The target is a carboxypeptidase regulatory-like domain-containing protein from Myxococcota.

Target sequence: MMTRWMLLILLAACGATPSPTTTPTPTPIPTQPGYLSADGTRVNAERVYVGDCAPAGSRGGCHEITLRPDGTYRNFLYDAAITGTYTIAGTTVTLTGDDPAMSEQLTLSPDGEKLGTLTLKHTAPE

Starting minibinder: MDEIKKLLEELIEIAKQNNNPELVEKIEEVKEYLDKDDLREAIKALFAAFQSVEASIEDPEVKFELMRQIWDLFLAVYRELKRRKEEASQ

The two are predicted to dock like this:
């Protein structure tokens, strides 16, 4: 009556199935994506990011952030605006308000399609 | 300042009605800054509260109502800060 436990022990000896971790081949990340200036600190054309909008019939509009190639921004928060200057460092956009108390940092998605929770507003595409 | 106190009380009440104790705590912090006449810290706290509501609340009716109330208070405090800076320059 030998040892149903010995069979269990033998199976455990091969217990680590390595999941093949798909090691991603490192994809070269461009230093400056095509929507950025040559030094990567600004956008190369005006970009508008849009978030939540006030319900129809309510006072206000949408949350919109506009980045301009001259280094200025506008953060429109429903019926009022914050303005100032910005800089981009990798995926971090630092908005420095004309009043520094209204400064903030936002994450720019690698493809430039999201700024924080806001999504790039596309003009009519060709 | 009377508008600011009114908006602050309305915001506290709405936050309590929505069972948002984290927001209530942040608005009580704003009240403490306003009581100390520290409008810059009050503005910072209000902006942080606005961003927190935008990021964390999923119900759009609740989210928008809170964001609007926070923003109305923020603008009222900001206008008072600007008014004081202009008076100091005269």
């Amino acid at each position: 009556m030998m040892t149903r436990w010995m069979l269990l022990i033998l199976l455990a000896a091969c217990g680590a199935t390595p999941s093949p971790t798909t090691t991603p081949t490192p994809t070269p990340i461009p230093t400056q994506p095509g929507y950025l200036s040559a030094d990567g600190t600004r956008v190369n054309a005006e970009r508008v990011y849009v978030g939540d909008c006030a319900p129809a019939g309510s006072r206000g509009g949408c949350h919109e952030i506009t980045l301009r190639p001259d280094g200025t921004y506008r953060n429109f928060l429903y019926d009022a605006a914050i303005t100032g200057t910005y800089t981009i460092a990798g995926t971090t956009v630092t908005l420095t308000g004309d009043d520094p108390a209204m400064s903030e940092q936002l994450t720019l998605s690698p493809d430039g399609e999201k700024l924080g929770t806001l999504t790039l507003k596309h003009t009519a595409p060709e | 300042m009377d508008e600011i106190k009114k908006l602050l009380e309305e915001l506290i009440e709405i936050a309590k009605q929505n069972n948002n104790p984290e927001l209530v705590e942040k608005i009580e912090e704003v009240k403490e800054y306003l009581d100390k006449d520290d409008l810059r810290e009050a503005i910072k706290a209000l902006f942080a509260a606005f961003q927190s509501v935008e990021a964390s609340i999923e119900d759009p009716e609740v989210k928008f109502e809170l964001m609007r109330q926070i923003w109305d208070l923020f603008l009222a405090v900001y206008r008072e800060l600007k008014r004081r800076k202009e008076e100091a320059s005269q």

Every structure and outcome here is a computed prediction, untested by experiment.

## Round 1: Position 68

What does p.Arg68Leu do in the binder's fourth helix? It scores level with the starting design and is not kept. Arginine has no steady target contact here, and leucine only grazes the target's Arg59, so little changes at the interface.

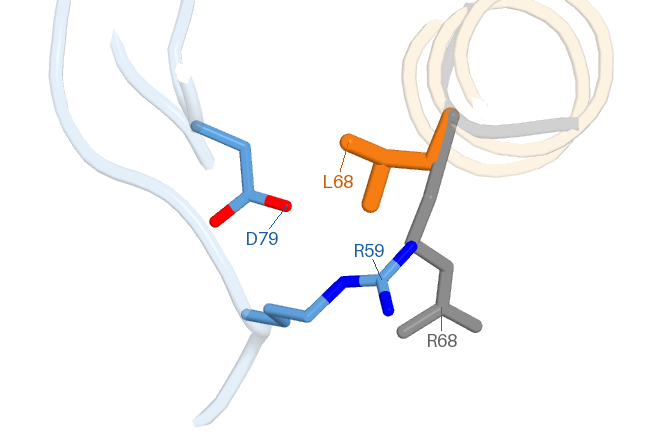
The p.Arg68Leu swap near Arg59 and Asp79, with the old binder overlaid on the new pose: old side chain gray, new one orange, target residues blue. Each close-up shows one of several predicted models, with close polar atoms joined by dashes; the text counts only contacts that most of the models share.

## Round 2: Position 47

How does p.Phe47Tyr fare in helix 3? It makes no real difference in silico, so phenylalanine stays, resting against the target's Ile82, Met102 and Glu104. Tyrosine adds a hydroxyl to the ring, but the modelled pose is too uncertain to show what it does.

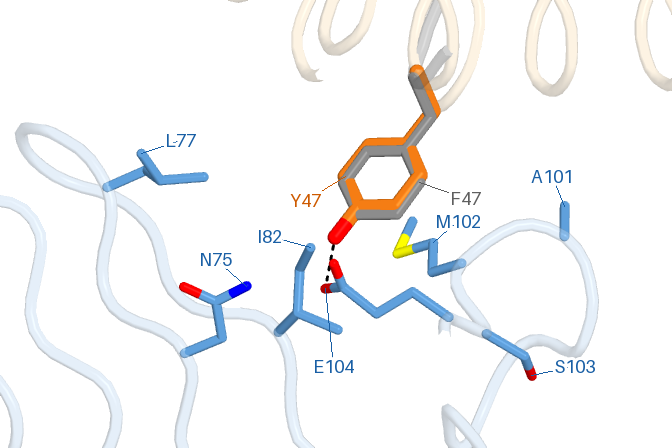
The p.Phe47Tyr swap with target residues including Ile82, Met102 and Glu104.

## Round 3: Position 71

What follows from p.Trp71Lys in helix 4? It outperforms the starting design in silico and is carried forward. Tryptophan lies against the target's Leu77 and Ile82 and hydrogen-bonds to Leu77's backbone. Lysine still touches Leu77 and forms a salt bridge with the target's Asp79, probably benefiting from a greasy stem and a charged tip.

Elsewhere, binder Lys85 pairs with target Asp99, while binder Lys44 and Asp72 lose their contacts with target Ala101 and Arg59, respectively.

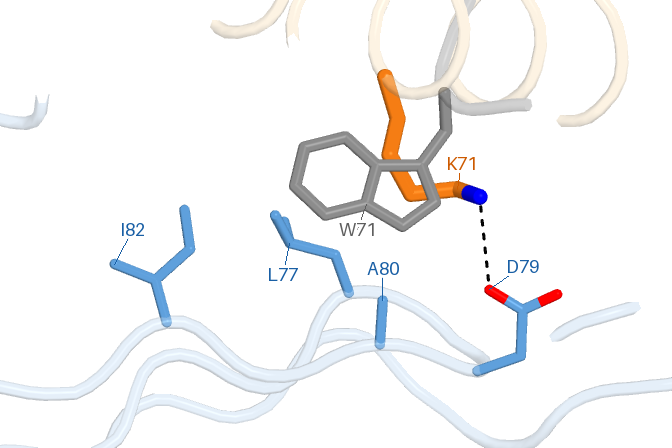
The p.Trp71Lys swap with the target's Leu77, Asp79, Ala80 and Ile82.

## Round 4: Position 50

What happens with p.Phe50Tyr in helix 3? It scores far below the best design so far and is dropped. Phenylalanine nestles against the target's His63, Leu77 and Tyr78, whereas the tyrosine design cannot be placed reliably. The site may lack room or a partner for the hydroxyl.

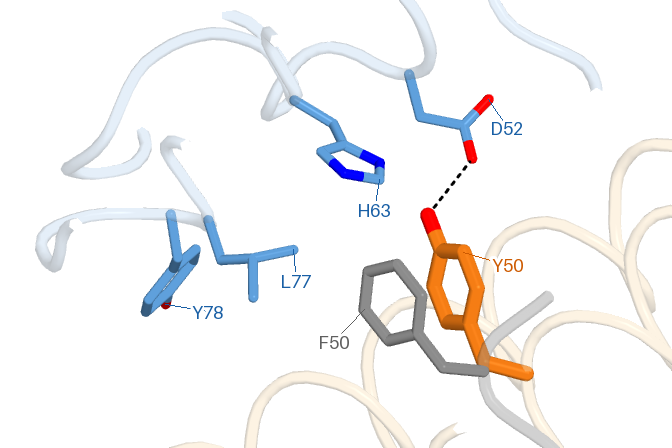
The p.Phe50Tyr swap with the target's Asp52, His63, Leu77 and Tyr78.

## Round 5: Position 63

Does p.Lys63Arg matter in helix 4? The swap is computed to be favorable and is kept. Both side chains lean on the target's Asp52 and form a salt bridge with it, but arginine's broad, flat tip may engage the carboxylate better. Binder Glu54 also no longer sits close to Asp52, possibly easing repulsion, while binder Arg40 loses touch with target Ala101.

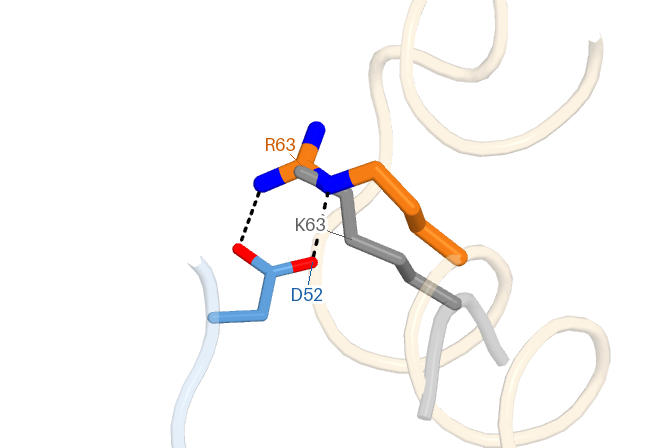
The p.Lys63Arg swap beside the target's Asp52.

## Round 6: Position 78

How does p.Tyr78Lys compare, farther along the binder's helix 4? It underperforms the best design so far in silico and is discarded. Tyrosine covers the target's Asp99 and Met102, while lysine keeps only Met102. Despite its positive charge, it makes no salt bridge with Asp99, so nothing seems to repay the loss of the ring.

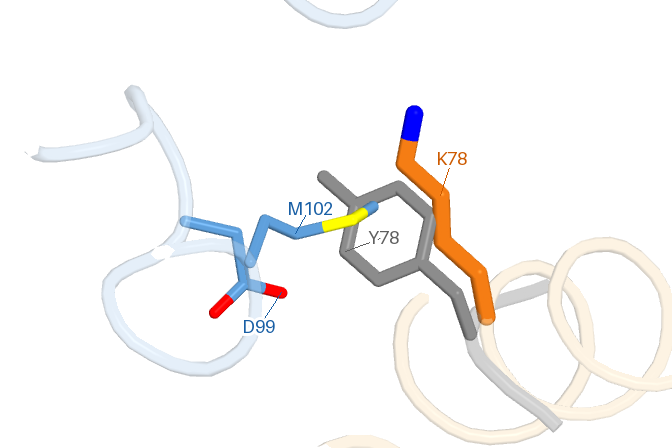
The p.Tyr78Lys swap with the target's Asp99 and Met102.

## Round 7: Position 63

What comes of p.Arg63Tyr? It is computed to be strongly unfavorable, and arginine remains. Neutral tyrosine cannot reproduce the salt bridge with the target's Asp52 that both lysine and arginine make. That is a plausible cause, although the new pose is too doubtful to confirm it.

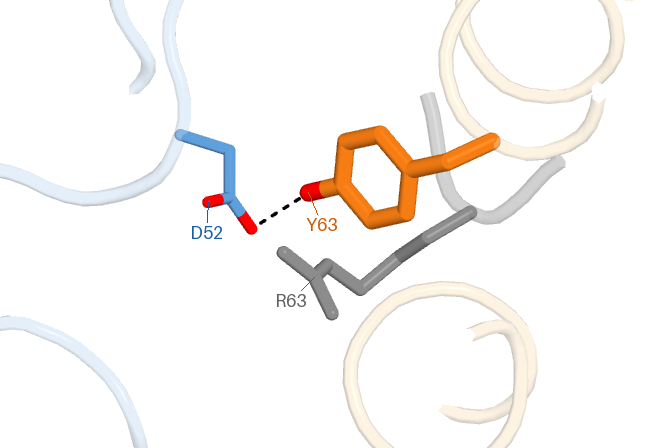
The p.Arg63Tyr swap beside the target's Asp52.

## Round 8: Position 78

What about p.Tyr78His in the binder? It scores above the best design so far and takes its place. Like tyrosine, histidine rests on the target's Asp99 and Met102, and it adds a hydrogen bond to Asp99. Together with the lysine result, this suggests that a ring with a well-placed polar atom suits the site.

The gain comes even though binder Arg40 loses its salt bridge with Asp99 and binder Phe64 leaves target Cys53.

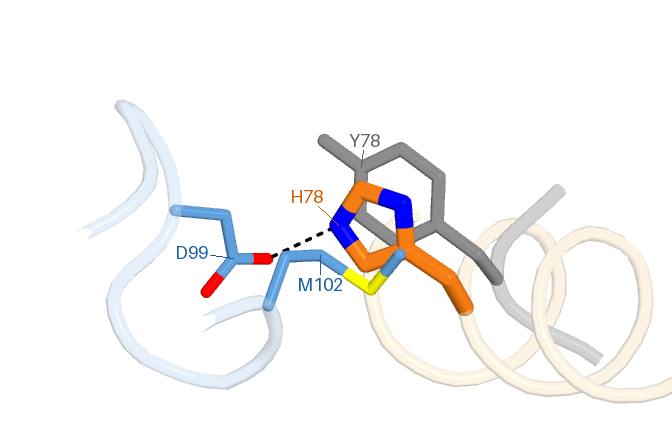
The p.Tyr78His swap with the target's Asp99 and Met102.

## Round 9: Position 74

Where does p.Phe74Leu, in helix 4, leave the design? It outperforms the best design so far in silico and is retained. Phenylalanine touches the target's Leu77 and Met102, and leucine only Met102, while binder Gln51 gains contact with target Leu106. The smaller hydrophobic side chain may let the surrounding surfaces settle together more comfortably.

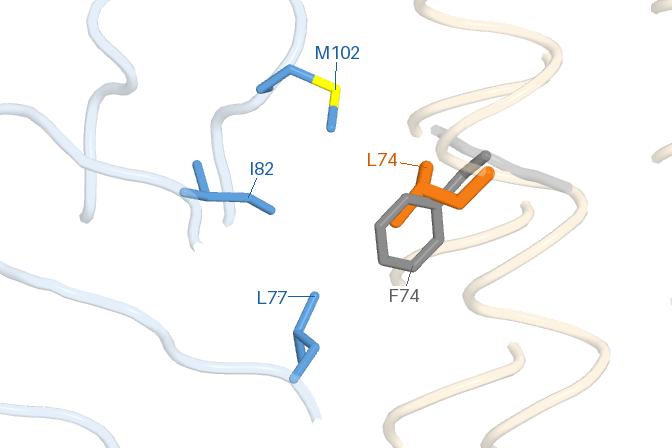
The p.Phe74Leu swap with the target's Leu77, Ile82 and Met102.

## Round 10: Position 75

What does p.Leu75Phe do at the next position? It is computed to be neutral and is not adopted. Leucine just brushes the target's Ala80 and Met102, whereas phenylalanine presses against Leu77, Ala80 and Ile82. The contacts do not explain why this extra hydrophobic packing brings no gain.

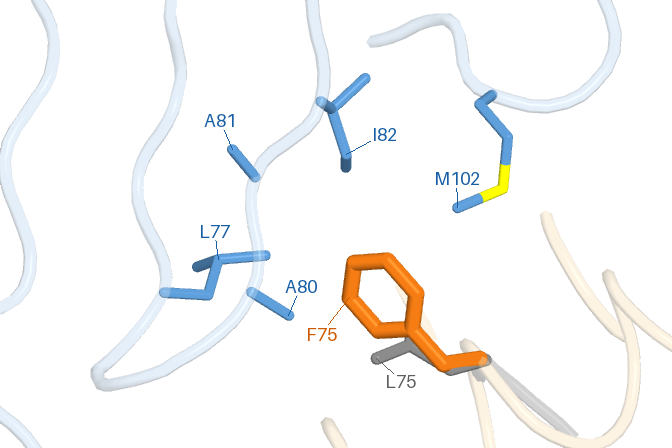
The p.Leu75Phe swap with target residues including Leu77, Ala80 and Ile82.

## Round 11: Position 64

How does p.Phe64Lys turn out in helix 4? It underperforms badly in silico, so phenylalanine stays. The ring lies across the target's loop residues Ala54, Pro55 and Tyr78, but lysine only skims Asp52, Cys53, Pro55 and Tyr78. The binder shifts, and its Gln51 loses a hydrogen bond to the backbone of target Gln105. A charged side chain probably suits this largely nonpolar patch poorly.

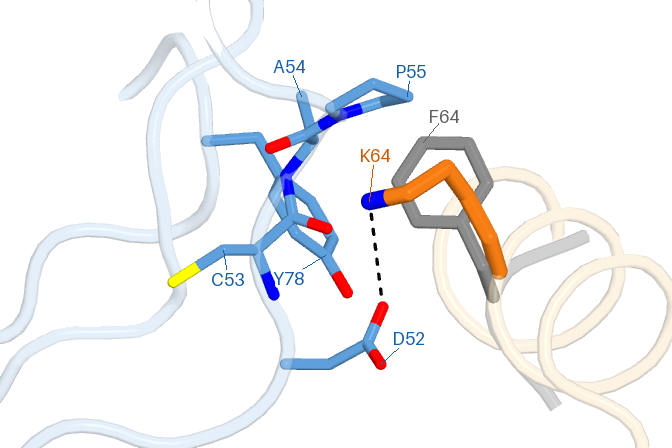
The p.Phe64Lys swap with target residues including Ala54, Pro55 and Tyr78.

## Round 12: Positions 8, 47 and 67

What is the joint effect of p.Leu8Val/p.Phe47Leu/p.Met67Thr? The combination scores above the best design so far, and all three swaps carry forward. Position 8, in helix 1, has no lasting target contact before or after. In helix 3, Leu47 keeps the target's Met102 but gives up Ile82 and Glu104.

In helix 4, Thr67 touches the target's Tyr78 as methionine does, and its hydroxyl allows a new hydrogen bond there. Binder Arg68 also comes to rest on that tyrosine. These additions may help, but no single swap can take the credit.

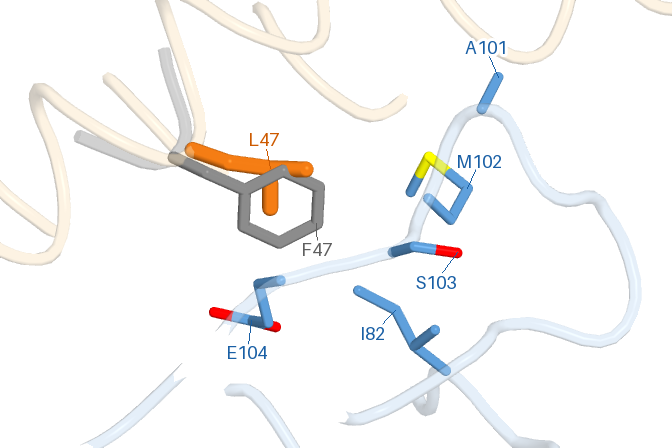
The p.Phe47Leu swap with target residues including Ile82, Met102 and Glu104.

## Round 13: Position 75

How does p.Leu75Phe behave in this updated design? It again scores about even and is left out. Where leucine has only glancing contacts, the ring lies against the target's Leu77, Ala80, Ala81, Ile82 and Met102. Binder Arg68 ends up near the like-charged target Arg59, which could offset a benefit, though that would not explain the earlier tie.

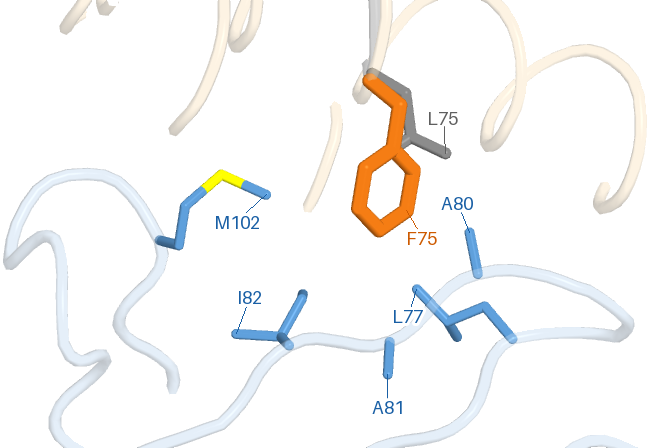
The p.Leu75Phe swap with the target's Leu77, Ala80, Ala81, Ile82 and Met102.

## Round 14: Position 43

What does p.Ile43Trp bring to helix 3? It is computed to be highly unfavorable and is set aside. Isoleucine sits on the target's Ala101 and Met102, while tryptophan meets Met102 and Ser103.

Binder Arg40 gains a salt bridge with target Asp99, and binder Lys85 a hydrogen bond to target Asp98's backbone. However, binder Leu47, Gln51 and Arg68 lose contact with target Met102, the Gln105 backbone and Tyr78, respectively. The bulky ring seems to disturb the fit well beyond its own site.

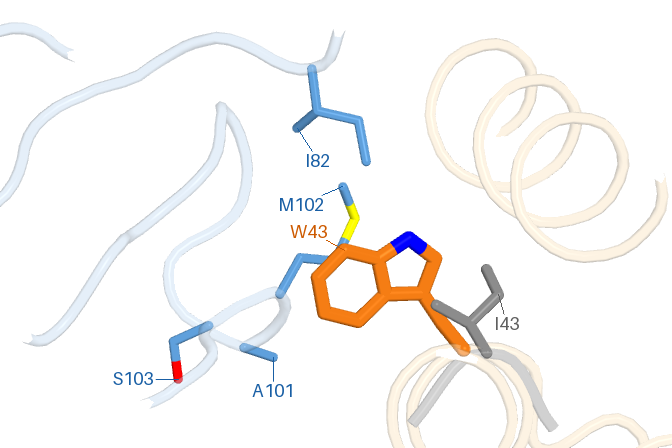
The p.Ile43Trp swap with the target's Ile82, Ala101, Met102 and Ser103.

## Round 15: Position 44

And p.Lys44Gln, next door? It performs much like the best design so far in silico, and lysine is retained. Lysine has no stable partner here, while glutamine hydrogen-bonds to the backbone of the target's Ala101 and Ser103. Those bonds may merely replace ones to water.

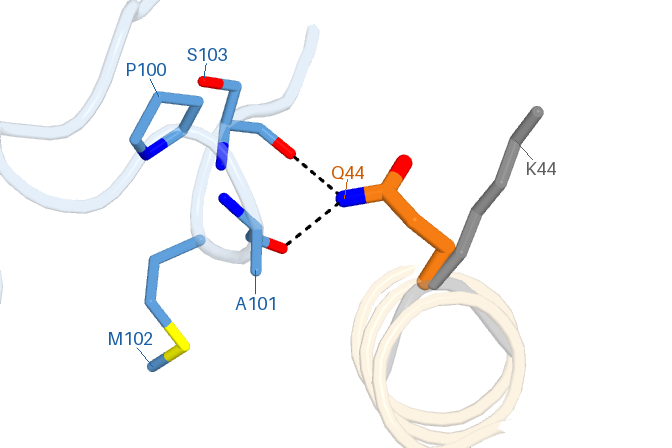
The p.Lys44Gln swap with the target's Pro100, Ala101, Met102 and Ser103.

## Round 16: Positions 54, 55 and 67

What results from p.Glu54Phe/p.Ala55Gln/p.Thr67Asn? The set scores far below the best design so far, and none of it is kept. In helix 3, Phe54 forfeits glutamate's hydrogen bond to the target's His63 and finds no steady replacement. Gln55 leans on the target's Thr117, which alanine hardly reaches. In helix 4, Asn67 preserves threonine's contacts with target Tyr78 and adds a hydrogen bond to target Asp52.

Meanwhile, binder Gln51 trades its bonds to target Glu104 and the Gln105 backbone for one to Thr117, and binder Arg68 leaves Tyr78. The disrupted polar network may be responsible, but the swaps' effects cannot be separated.

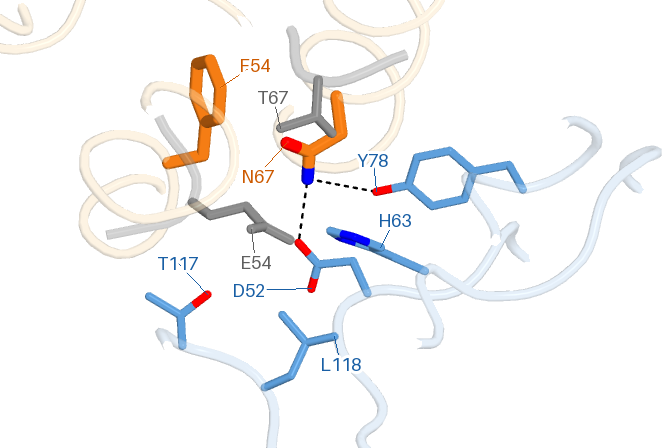
The p.Thr67Asn and p.Glu54Phe swaps with target residues including Asp52, His63 and Tyr78.

## Round 17: Position 64

How does p.Phe64Val compare? It is computed to be roughly neutral, so phenylalanine remains. Valine touches only the target's Asp52, in place of the ring's spread over Cys53, Ala54, Pro55 and Tyr78. The ring thus appears dispensable, and lysine's earlier penalty may reflect its charge or length more than lost packing.

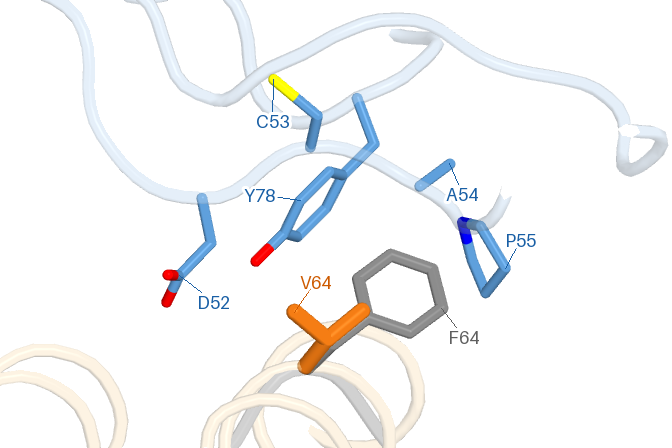
The p.Phe64Val swap with the target's Asp52, Cys53, Ala54, Pro55 and Tyr78.

## What this target wants

The best design overall comes from round 12. It carries p.Leu8Val/p.Phe47Leu/p.Lys63Arg/p.Met67Thr/p.Trp71Lys/p.Phe74Leu/p.Tyr78His and scores far above the start, with a confidently predicted interface.

Final minibinder: MDEIKKLVEELIEIAKQNNNPELVEKIEEVKEYLDKDDLREAIKALLAAFQSVEASIEDPEVRFELTRQIKDLLLAVHRELKRRKEEASQ

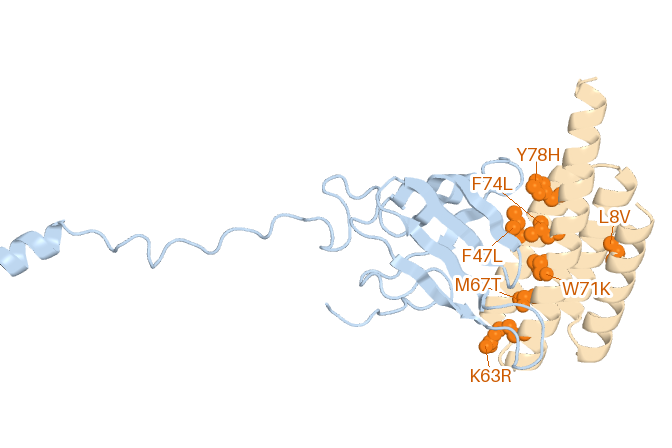
The whole final complex, with the target pale blue, the binder pale orange and side chains that differ from the start as orange spheres.

The predictions favor a hydrophobic center on binder helices 3 and 4. Moderately sized Ile43, Leu47 and Leu74 gather around the target's Met102, and Phe50 meets its His63, Leu77 and Tyr78. Binder position 64 takes a nonpolar residue, either phenylalanine or valine.

Around that center, they favor partners for the target's aspartates: Arg63 for Asp52, Lys71 for Asp79, and His78 and Lys85 for Asp99. The best design also has hydrogen bonds from binder Gln51 to target Glu104 and Gln105, from binder Glu54 to target His63, and from binder Thr67 to target Tyr78, though none is tested alone.

The predictions argue against tryptophan at binder position 43, tyrosine at 50 or 63, and lysine at 64 or 78, and for caution in changing 54, 55 and 67 together. Extra contacts at 44 or 75 bring no computed gain, so matching size and chemistry to each site appears to matter more than touching more of the target.